Mutating a minibinder against a bacterial ThiS family protein

The surface this binder covers on its target, a bacterial ThiS family protein, is a stretch of beta strands bearing aromatic and small hydrophobic side chains, bordered by more polar loops and the C-terminal tail. The binder is a helical miniprotein of 89 residues. All structures and binding effects described here are computed predictions, and none has been measured.

Target sequence: MPRITFTPHLRKHLRCDDQVVAGRTVREILDVLFAANPPLRGYLVDDQGRLRQHVAIFVGNTMIADRILQSDPVPDGGEVYIFQALSGG

Starting binder: MSVIEIIIELLRELIELIEEVDERSAEILRKVLENVERDGEVSDDDEDLIMEALYDYPRIKRKLKKRSPEKAERLRKAVFLLFMKILKQ

In silico complex, binder last:
């Protein structure tokens, strides 16, 4: 199962601790996270489900390419890093 | 090297690579570099500027890869390491 790491800002404001979440794409992982923590949705995506401008997501050591649908694949046991810039949020 | 010195070196690497294919993003990162060199720290405003400069990272990487796959790999590594240093700061 993928391992999810959040920036300190998200951890403090939304109590999003690092966790392990099922999912084969970034979007599948995000949907599990949003179901467990609904306020997180507005911090990471807009009304159309696109990543907000000041949000970056990495799968392993590569920033995701699909900001619109977050279709990027996540390997089993992969790492996902979710960044949100403070001023931009 | 200190974390800030590492961040400065990563910013210089990113500017060198990105200026080949996207002058606007390179100019934003040059402003970040000036701020960090002057202040000895990465401010919240600097984080926002980094996110703005790298918003279109997939396109920048694709353009650079067409010129040099090796430089595109250097870009990927530098971007990931920069975000990891900012996250730990």
């Amino acid at each position: 199962m993928p391992r999810i790491t959040f920036t300190p800002h998200l951890r403090k404001h939304l109590r999003c601790d690092d966790q392990v979440v099922a999912g084969r794409t970034v979007r599948e992982i995000l949907d599990v996270l949003f179901a467990a923590n609904p306020p997180l949705r507005g911090y990471l995506v807009d009304d159309q489900g696109r990543l907000r401008q000041h949000v970056a997501i990495f799968v392993g050591n590569t920033m995701i390419a699909d900001r619109i649908l977050q279709s990027d694949p996540v390997p089993d046991g992969g790492e996902v890093y979710i960044f949100q810039a403070l001023s931009g949020g | 090297m200190s974390v800030i010195e590492i961040i400065i070196e990563l910013l210089r690497e990113l500017i060198e690579l990105i200026e080949e294919v996207d002058e606007r993003s390179a100019e934003i990162l040059r402003k970040v570099l000036e701020n960090v060199e002057r202040d000895g720290e990465v401010s919240d405003d600097d984080e926002d500027l980094i996110m703005e400069a790298l918003y279109d990272y997939p396109r920048i990487k694709r353009k650079l890869k067409k010129r040099s796959p090796e430089k595109a790999e250097r870009l990927r590594k530098a971007v990931f390491l920069l975000f990891m240093k900012i996250l730990k700061q």

In the starting model, binder helix 5 lays V79, F80, F83, M84 and L87 across the patch around target F58, Y81 and F83. Both chains have an F83, so I say which I mean. Binder helix 3 runs past target Q53 to A56 and the tail, while helix 4 meets target M63 and A65. Each variant is made from, and compared with, the best design so far, which I call the baseline. Mutations always refer to the binder.

F80L and L87I come first, written here as F80->L/L87->I, and predicted binding is greatly reduced. Binder F80 originally rests against target F58, N61 and Y81, and L87 against target T7 and F83. The variant cannot be placed reliably on the target, so there are no new contacts to read, and either mutation could be responsible.

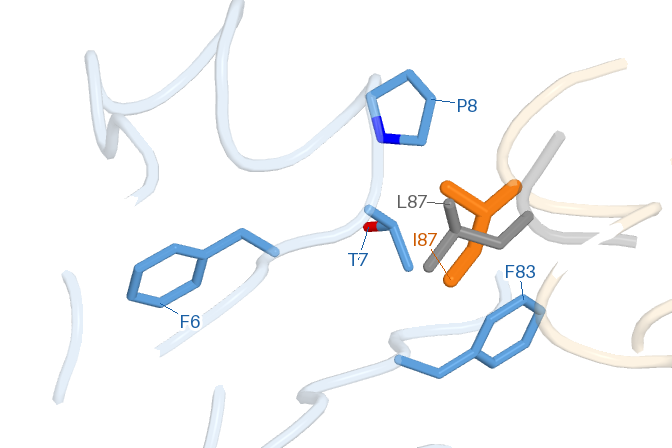
L87->I near target F6, T7, P8 and F83, with the old side chain gray, the new one orange and target residues blue. Each close-up shows one of several predicted models, with close polar atoms joined by dashes; the text goes by what most predictions agree on, which may be fewer bonds.

F80->I on its own is predicted to weaken binding sharply. No dependable bound arrangement emerges. Isoleucine is still hydrophobic, so I infer that the site between target F58 and Y81 needs more than that, probably the reach and flat face of a ring.

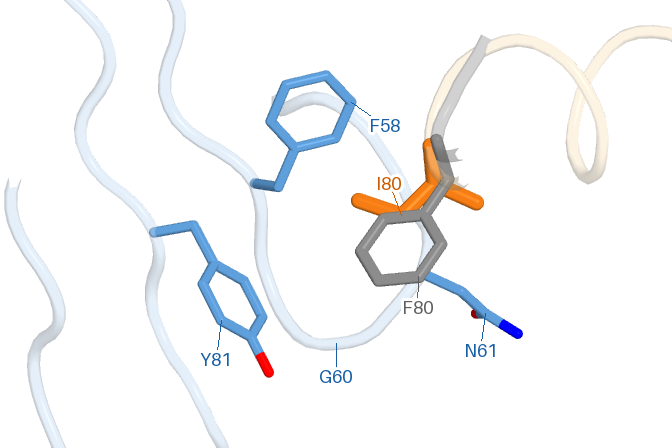
F80->I beside target F58, G60, N61 and Y81.

Y55->W/F83->L is a poorer predicted binder. Tryptophan keeps the tyrosine's partners, target Q53 and R67. Leucine at binder position 83 still meets target F58 and F83, but no longer reaches A56 or M63. A less completely filled hydrophobic site is a plausible cause, although a cost from the tryptophan cannot be excluded.

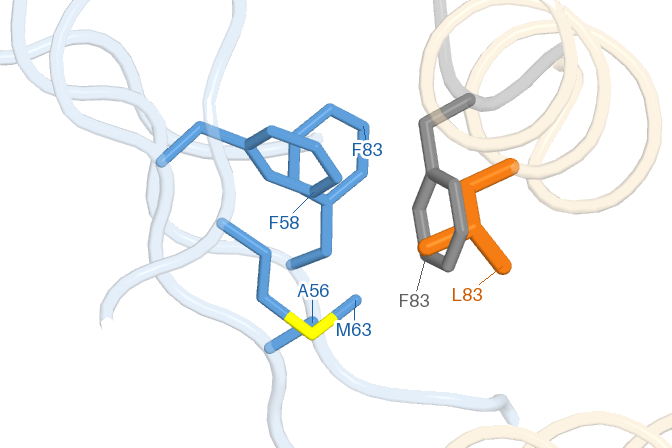
Binder F83->L among target A56, F58, M63 and F83.

With F80->S/F83->M, predicted binding falls steeply. Both binder rings that cover target F58 are gone, exchanged for a small polar group and a flexible chain, and the model finds no convincing complex. The aromatic patch probably loses much of its cover, but I cannot divide the damage between the mutations.

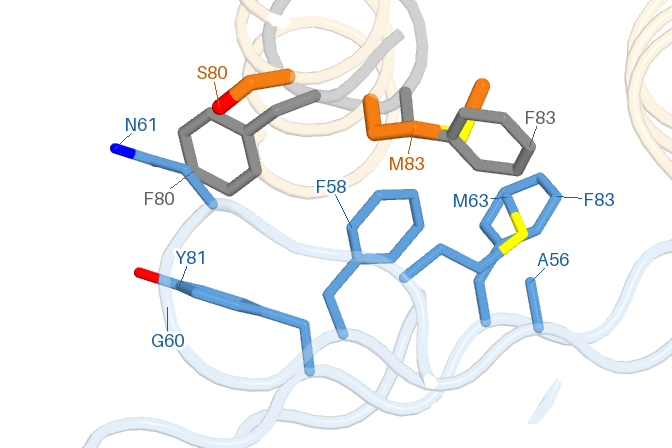
F80->S/F83->M with target A56, F58, G60, N61, M63, Y81 and F83.

M51->H, in helix 3, is predicted to strengthen binding. Methionine lies against target H54, V55 and A56. Histidine keeps those neighbors, extends to target F83 and A85, and makes a hydrogen bond to the backbone of target H54. This spot, where a loop enters a strand, seems to suit a ring that can both pack and satisfy a backbone polar group. The H51 design becomes the baseline.

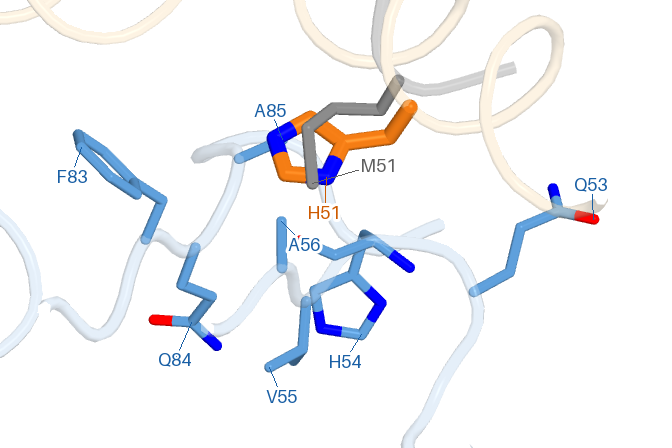
M51->H beside target Q53 to A56 and F83 to A85.

Y55->G reduces predicted binding. The tyrosine lies along target Q53 and R67, whereas glycine only grazes R67. Long polar side chains offer useful packing surface to an aromatic ring, and losing that packing is a likely cause. Glycine may also make helix 3 less stable.

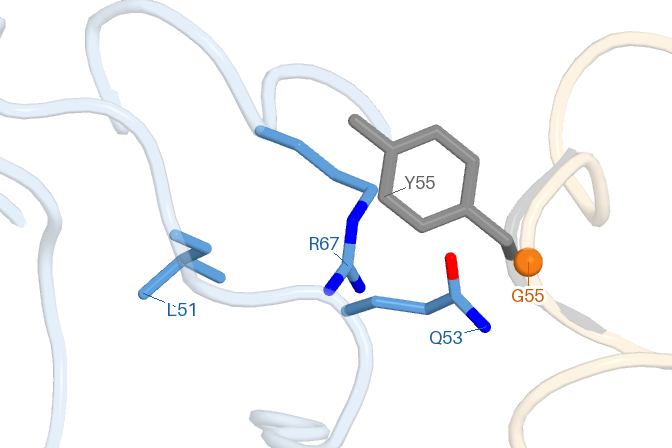
Y55->G near target L51, Q53 and R67.

F80->Q/F83->Q gives a far poorer predicted binder. The contacts of the binder rings with target A56, F58, M63, Y81 and F83 give way to a complex too uncertain to interpret. Glutamine is comfortable in a helix, but burying amides against this largely nonpolar surface would presumably leave their hydrogen bonding unsatisfied.

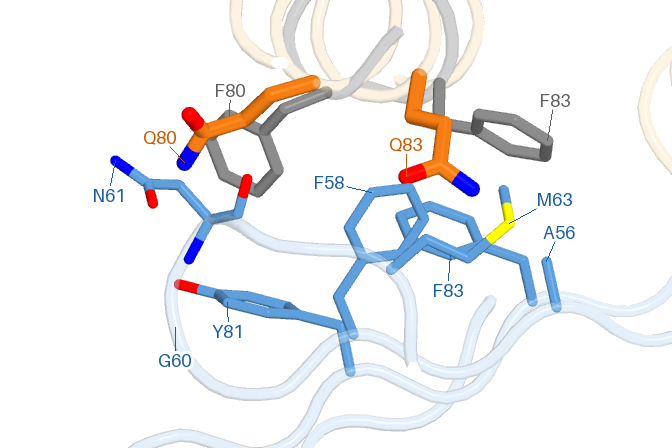
F80->Q/F83->Q laid onto the baseline's pose, with target A56, F58, N61, M63, Y81 and F83.

Y57->R, in helix 4, is predicted to weaken binding. Arginine keeps the tyrosine's contact with target M63 and adds a hydrogen bond to that residue's backbone. Elsewhere, however, binder D44 loses touch with target L86. The binder may shift slightly, or the bond may not repay the cost of taking a charged group out of water. An extra hydrogen bond does not guarantee a gain.

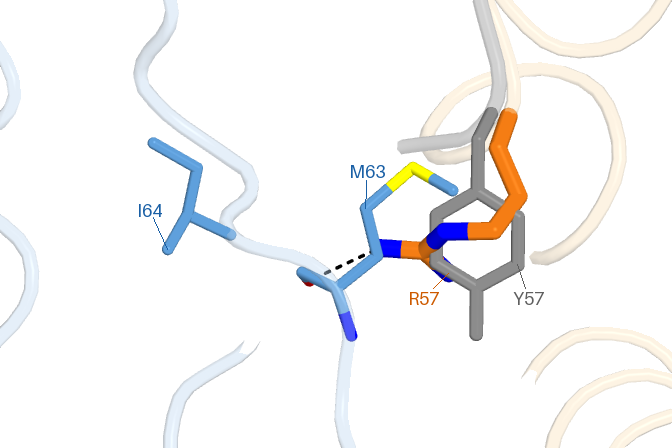
Y57->R next to target M63 and I64.

For F80->L alone, predicted binding is greatly reduced. The binder again has no well-defined position on the target. This separates the mutation from L87->I and shows that, in the H51 baseline, it is enough to cause a large loss. Neither leucine nor isoleucine appears able to replace the ring against target F58, N61 and Y81.

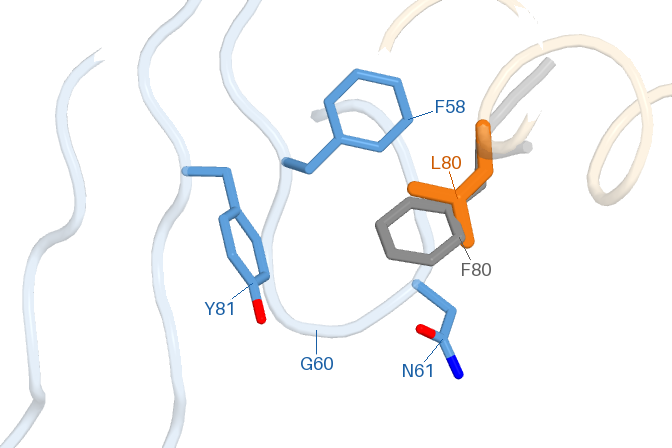
F80->L beside target F58, G60, N61 and Y81.

The Y55->N variant is inferior by the score. Asparagine holds on to target Q53 but loses R67. Together with the glycine result, this suggests that binder position 55 needs enough size to span both. Tryptophan does span them, but its own effect remains unknown because it came paired with F83->L.

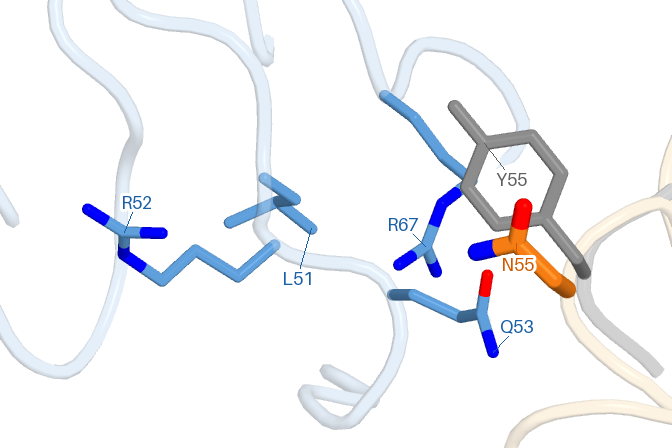
Y55->N near target L51, R52, Q53 and R67.

E52->R/V79->F is predicted to weaken binding severely. In the baseline, binder E52 touches target Q53 and V79 sits against target F58, while the variant yields no trustworthy docking. A phenylalanine might crowd the space around F58, and the charge reversal might be unfavorable on a surface that includes target R67. Neither idea is tested separately.

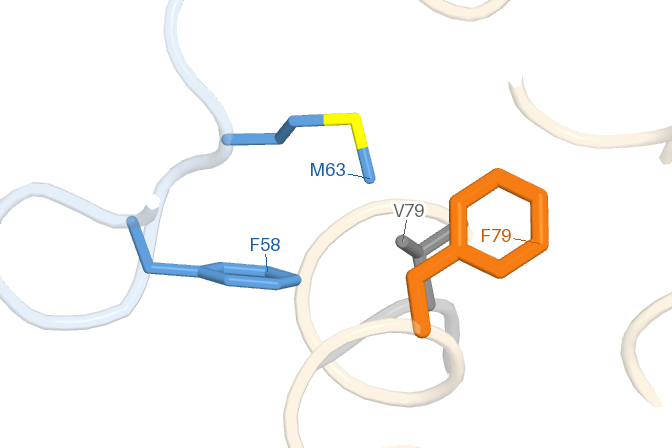
V79->F with target F58 and M63.

With E47->Q/V79->T, predicted binding is improved. The contacts do not explain why: binder position 47 still only brushes target A85, and threonine meets target F58 as valine does. Both swaps roughly preserve shape, one removing a charge and the other adding a hydroxyl, and neither can be given the credit alone. Both join H51 in the baseline.

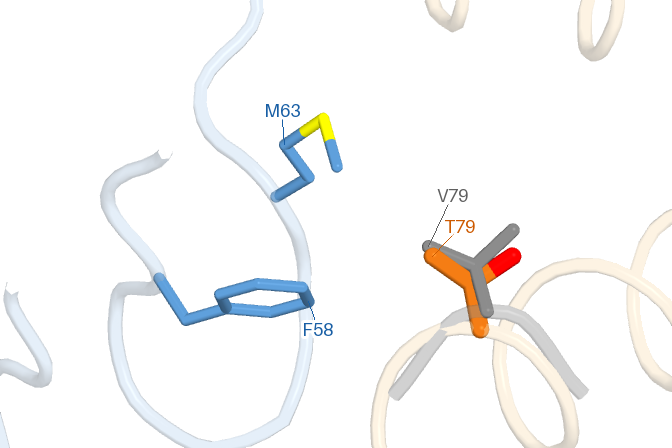
V79->T with target F58 and M63.

Q47->E/H51->M, which restores two starting residues, reduces predicted binding. Position 47 remains at the fringe of target A85. Methionine gives up the hydrogen bond to the target H54 backbone and the contacts with target F83 and A85, and binder L87 also loses target P8. That agrees with the earlier benefit of histidine, though the returning charge may contribute.

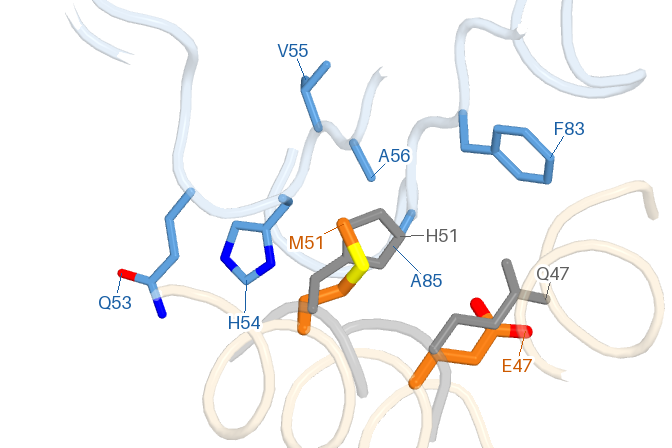
Q47->E/H51->M beside target Q53 to A56, F83 and A85.

D48->L/L87->A is a better predicted binder. In the baseline, aspartate touches only S87 of the target's tail, while leucine reaches A85 as well. Alanine at binder position 87 keeps target F83 but lets go of T7 and P8. Elsewhere, binder R76 gains packing against target N61, and H51 loses its contact with target F83. Better nonpolar cover of the tail may outweigh these losses, but the mutations are not isolated. Both are carried forward.

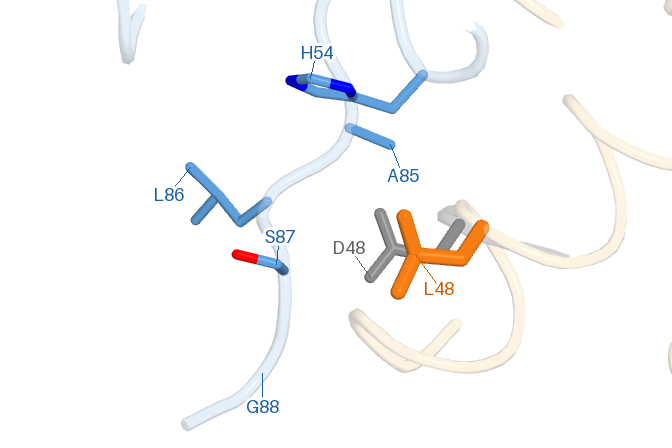
D48->L near target H54 and A85 to G88.

D44->E/D45->H leaves predicted binding essentially unchanged. Glutamate leans on target L86 just as aspartate does, and binder position 45 has no persistent partner before or after. This edge of the interface appears tolerant, and the baseline stays as it is.

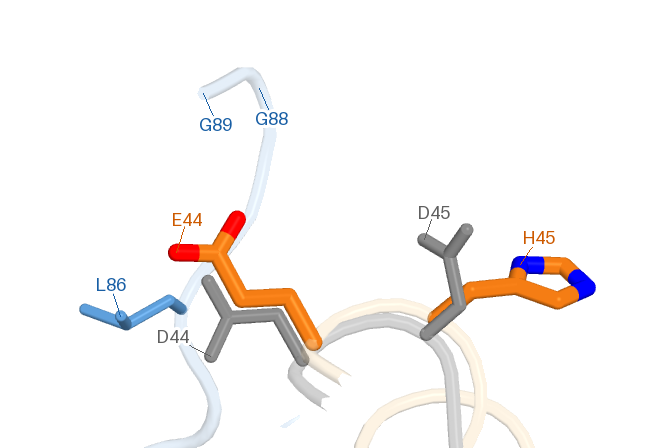
D44->E/D45->H near target L86, G88 and G89.

D44->H/L48->F is about level with the baseline by the score. Histidine keeps target L86 and adds S87, while phenylalanine trades target A85 and S87 for H54. The effects could cancel, or both could be small. Neither mutation is kept.

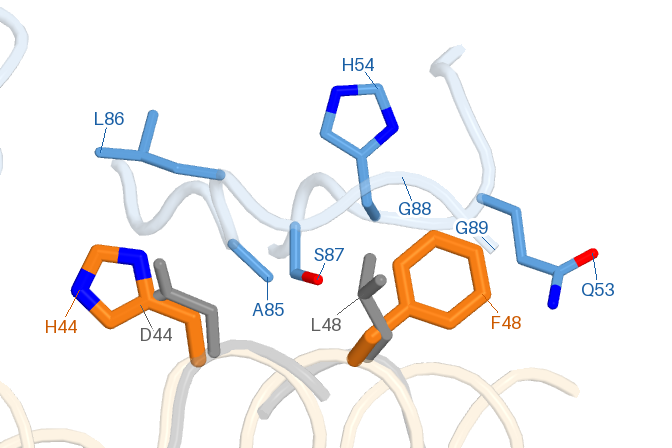
D44->H/L48->F with target Q53, H54 and A85 to G89.

The best design overall is therefore the one carrying E47->Q/D48->L/M51->H/V79->T/L87->A. It is a far better predicted binder than the starting design, and its interface is modelled with confidence.

Final binder: MSVIEIIIELLRELIELIEEVDERSAEILRKVLENVERDGEVSDDDQLLIHEALYDYPRIKRKLKKRSPEKAERLRKATFLLFMKIAKQ

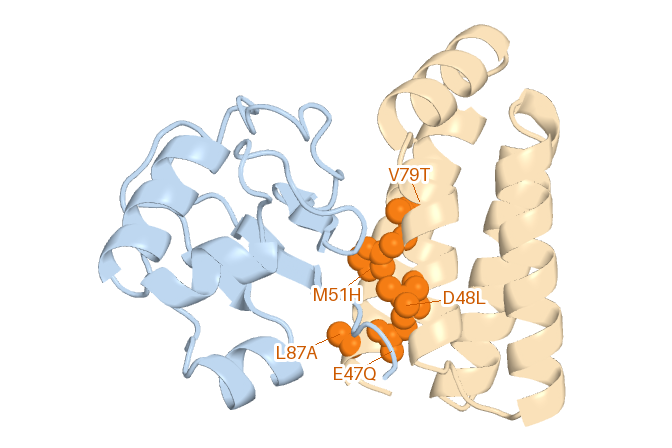
The whole final complex, with the target pale blue, the binder pale orange and side chains that differ from the start as orange spheres.

What the predictions favor against this target is, first, an aromatic core over its exposed strands. Binder F80 lies against target F58 and Y81, and binder F83 against target A56, F58, M63 and F83. The case for phenylalanine is strongest at position 80, where even hydrophobic replacements cause large losses. Every variant that changes binder F83 also fares worse, though always with a second mutation present. Beside this core, compact valine or threonine fits position 79, and alanine is sufficient at 87 in the company of L48.

Around the core, the predictions favor histidine at binder position 51, where it can pack and hydrogen bond to the target H54 backbone, and tyrosines at 55 and 57, against target Q53 and R67 and against M63 respectively. Uncharged Q47 and L48 near the target's tail each belong to a favorable pair, while positions 44 and 45 appear to allow some freedom. The things to avoid are aliphatic or polar replacements for the core rings, small residues at 55, arginine at 57, and the combination of arginine at 52 with a bulky ring at 79.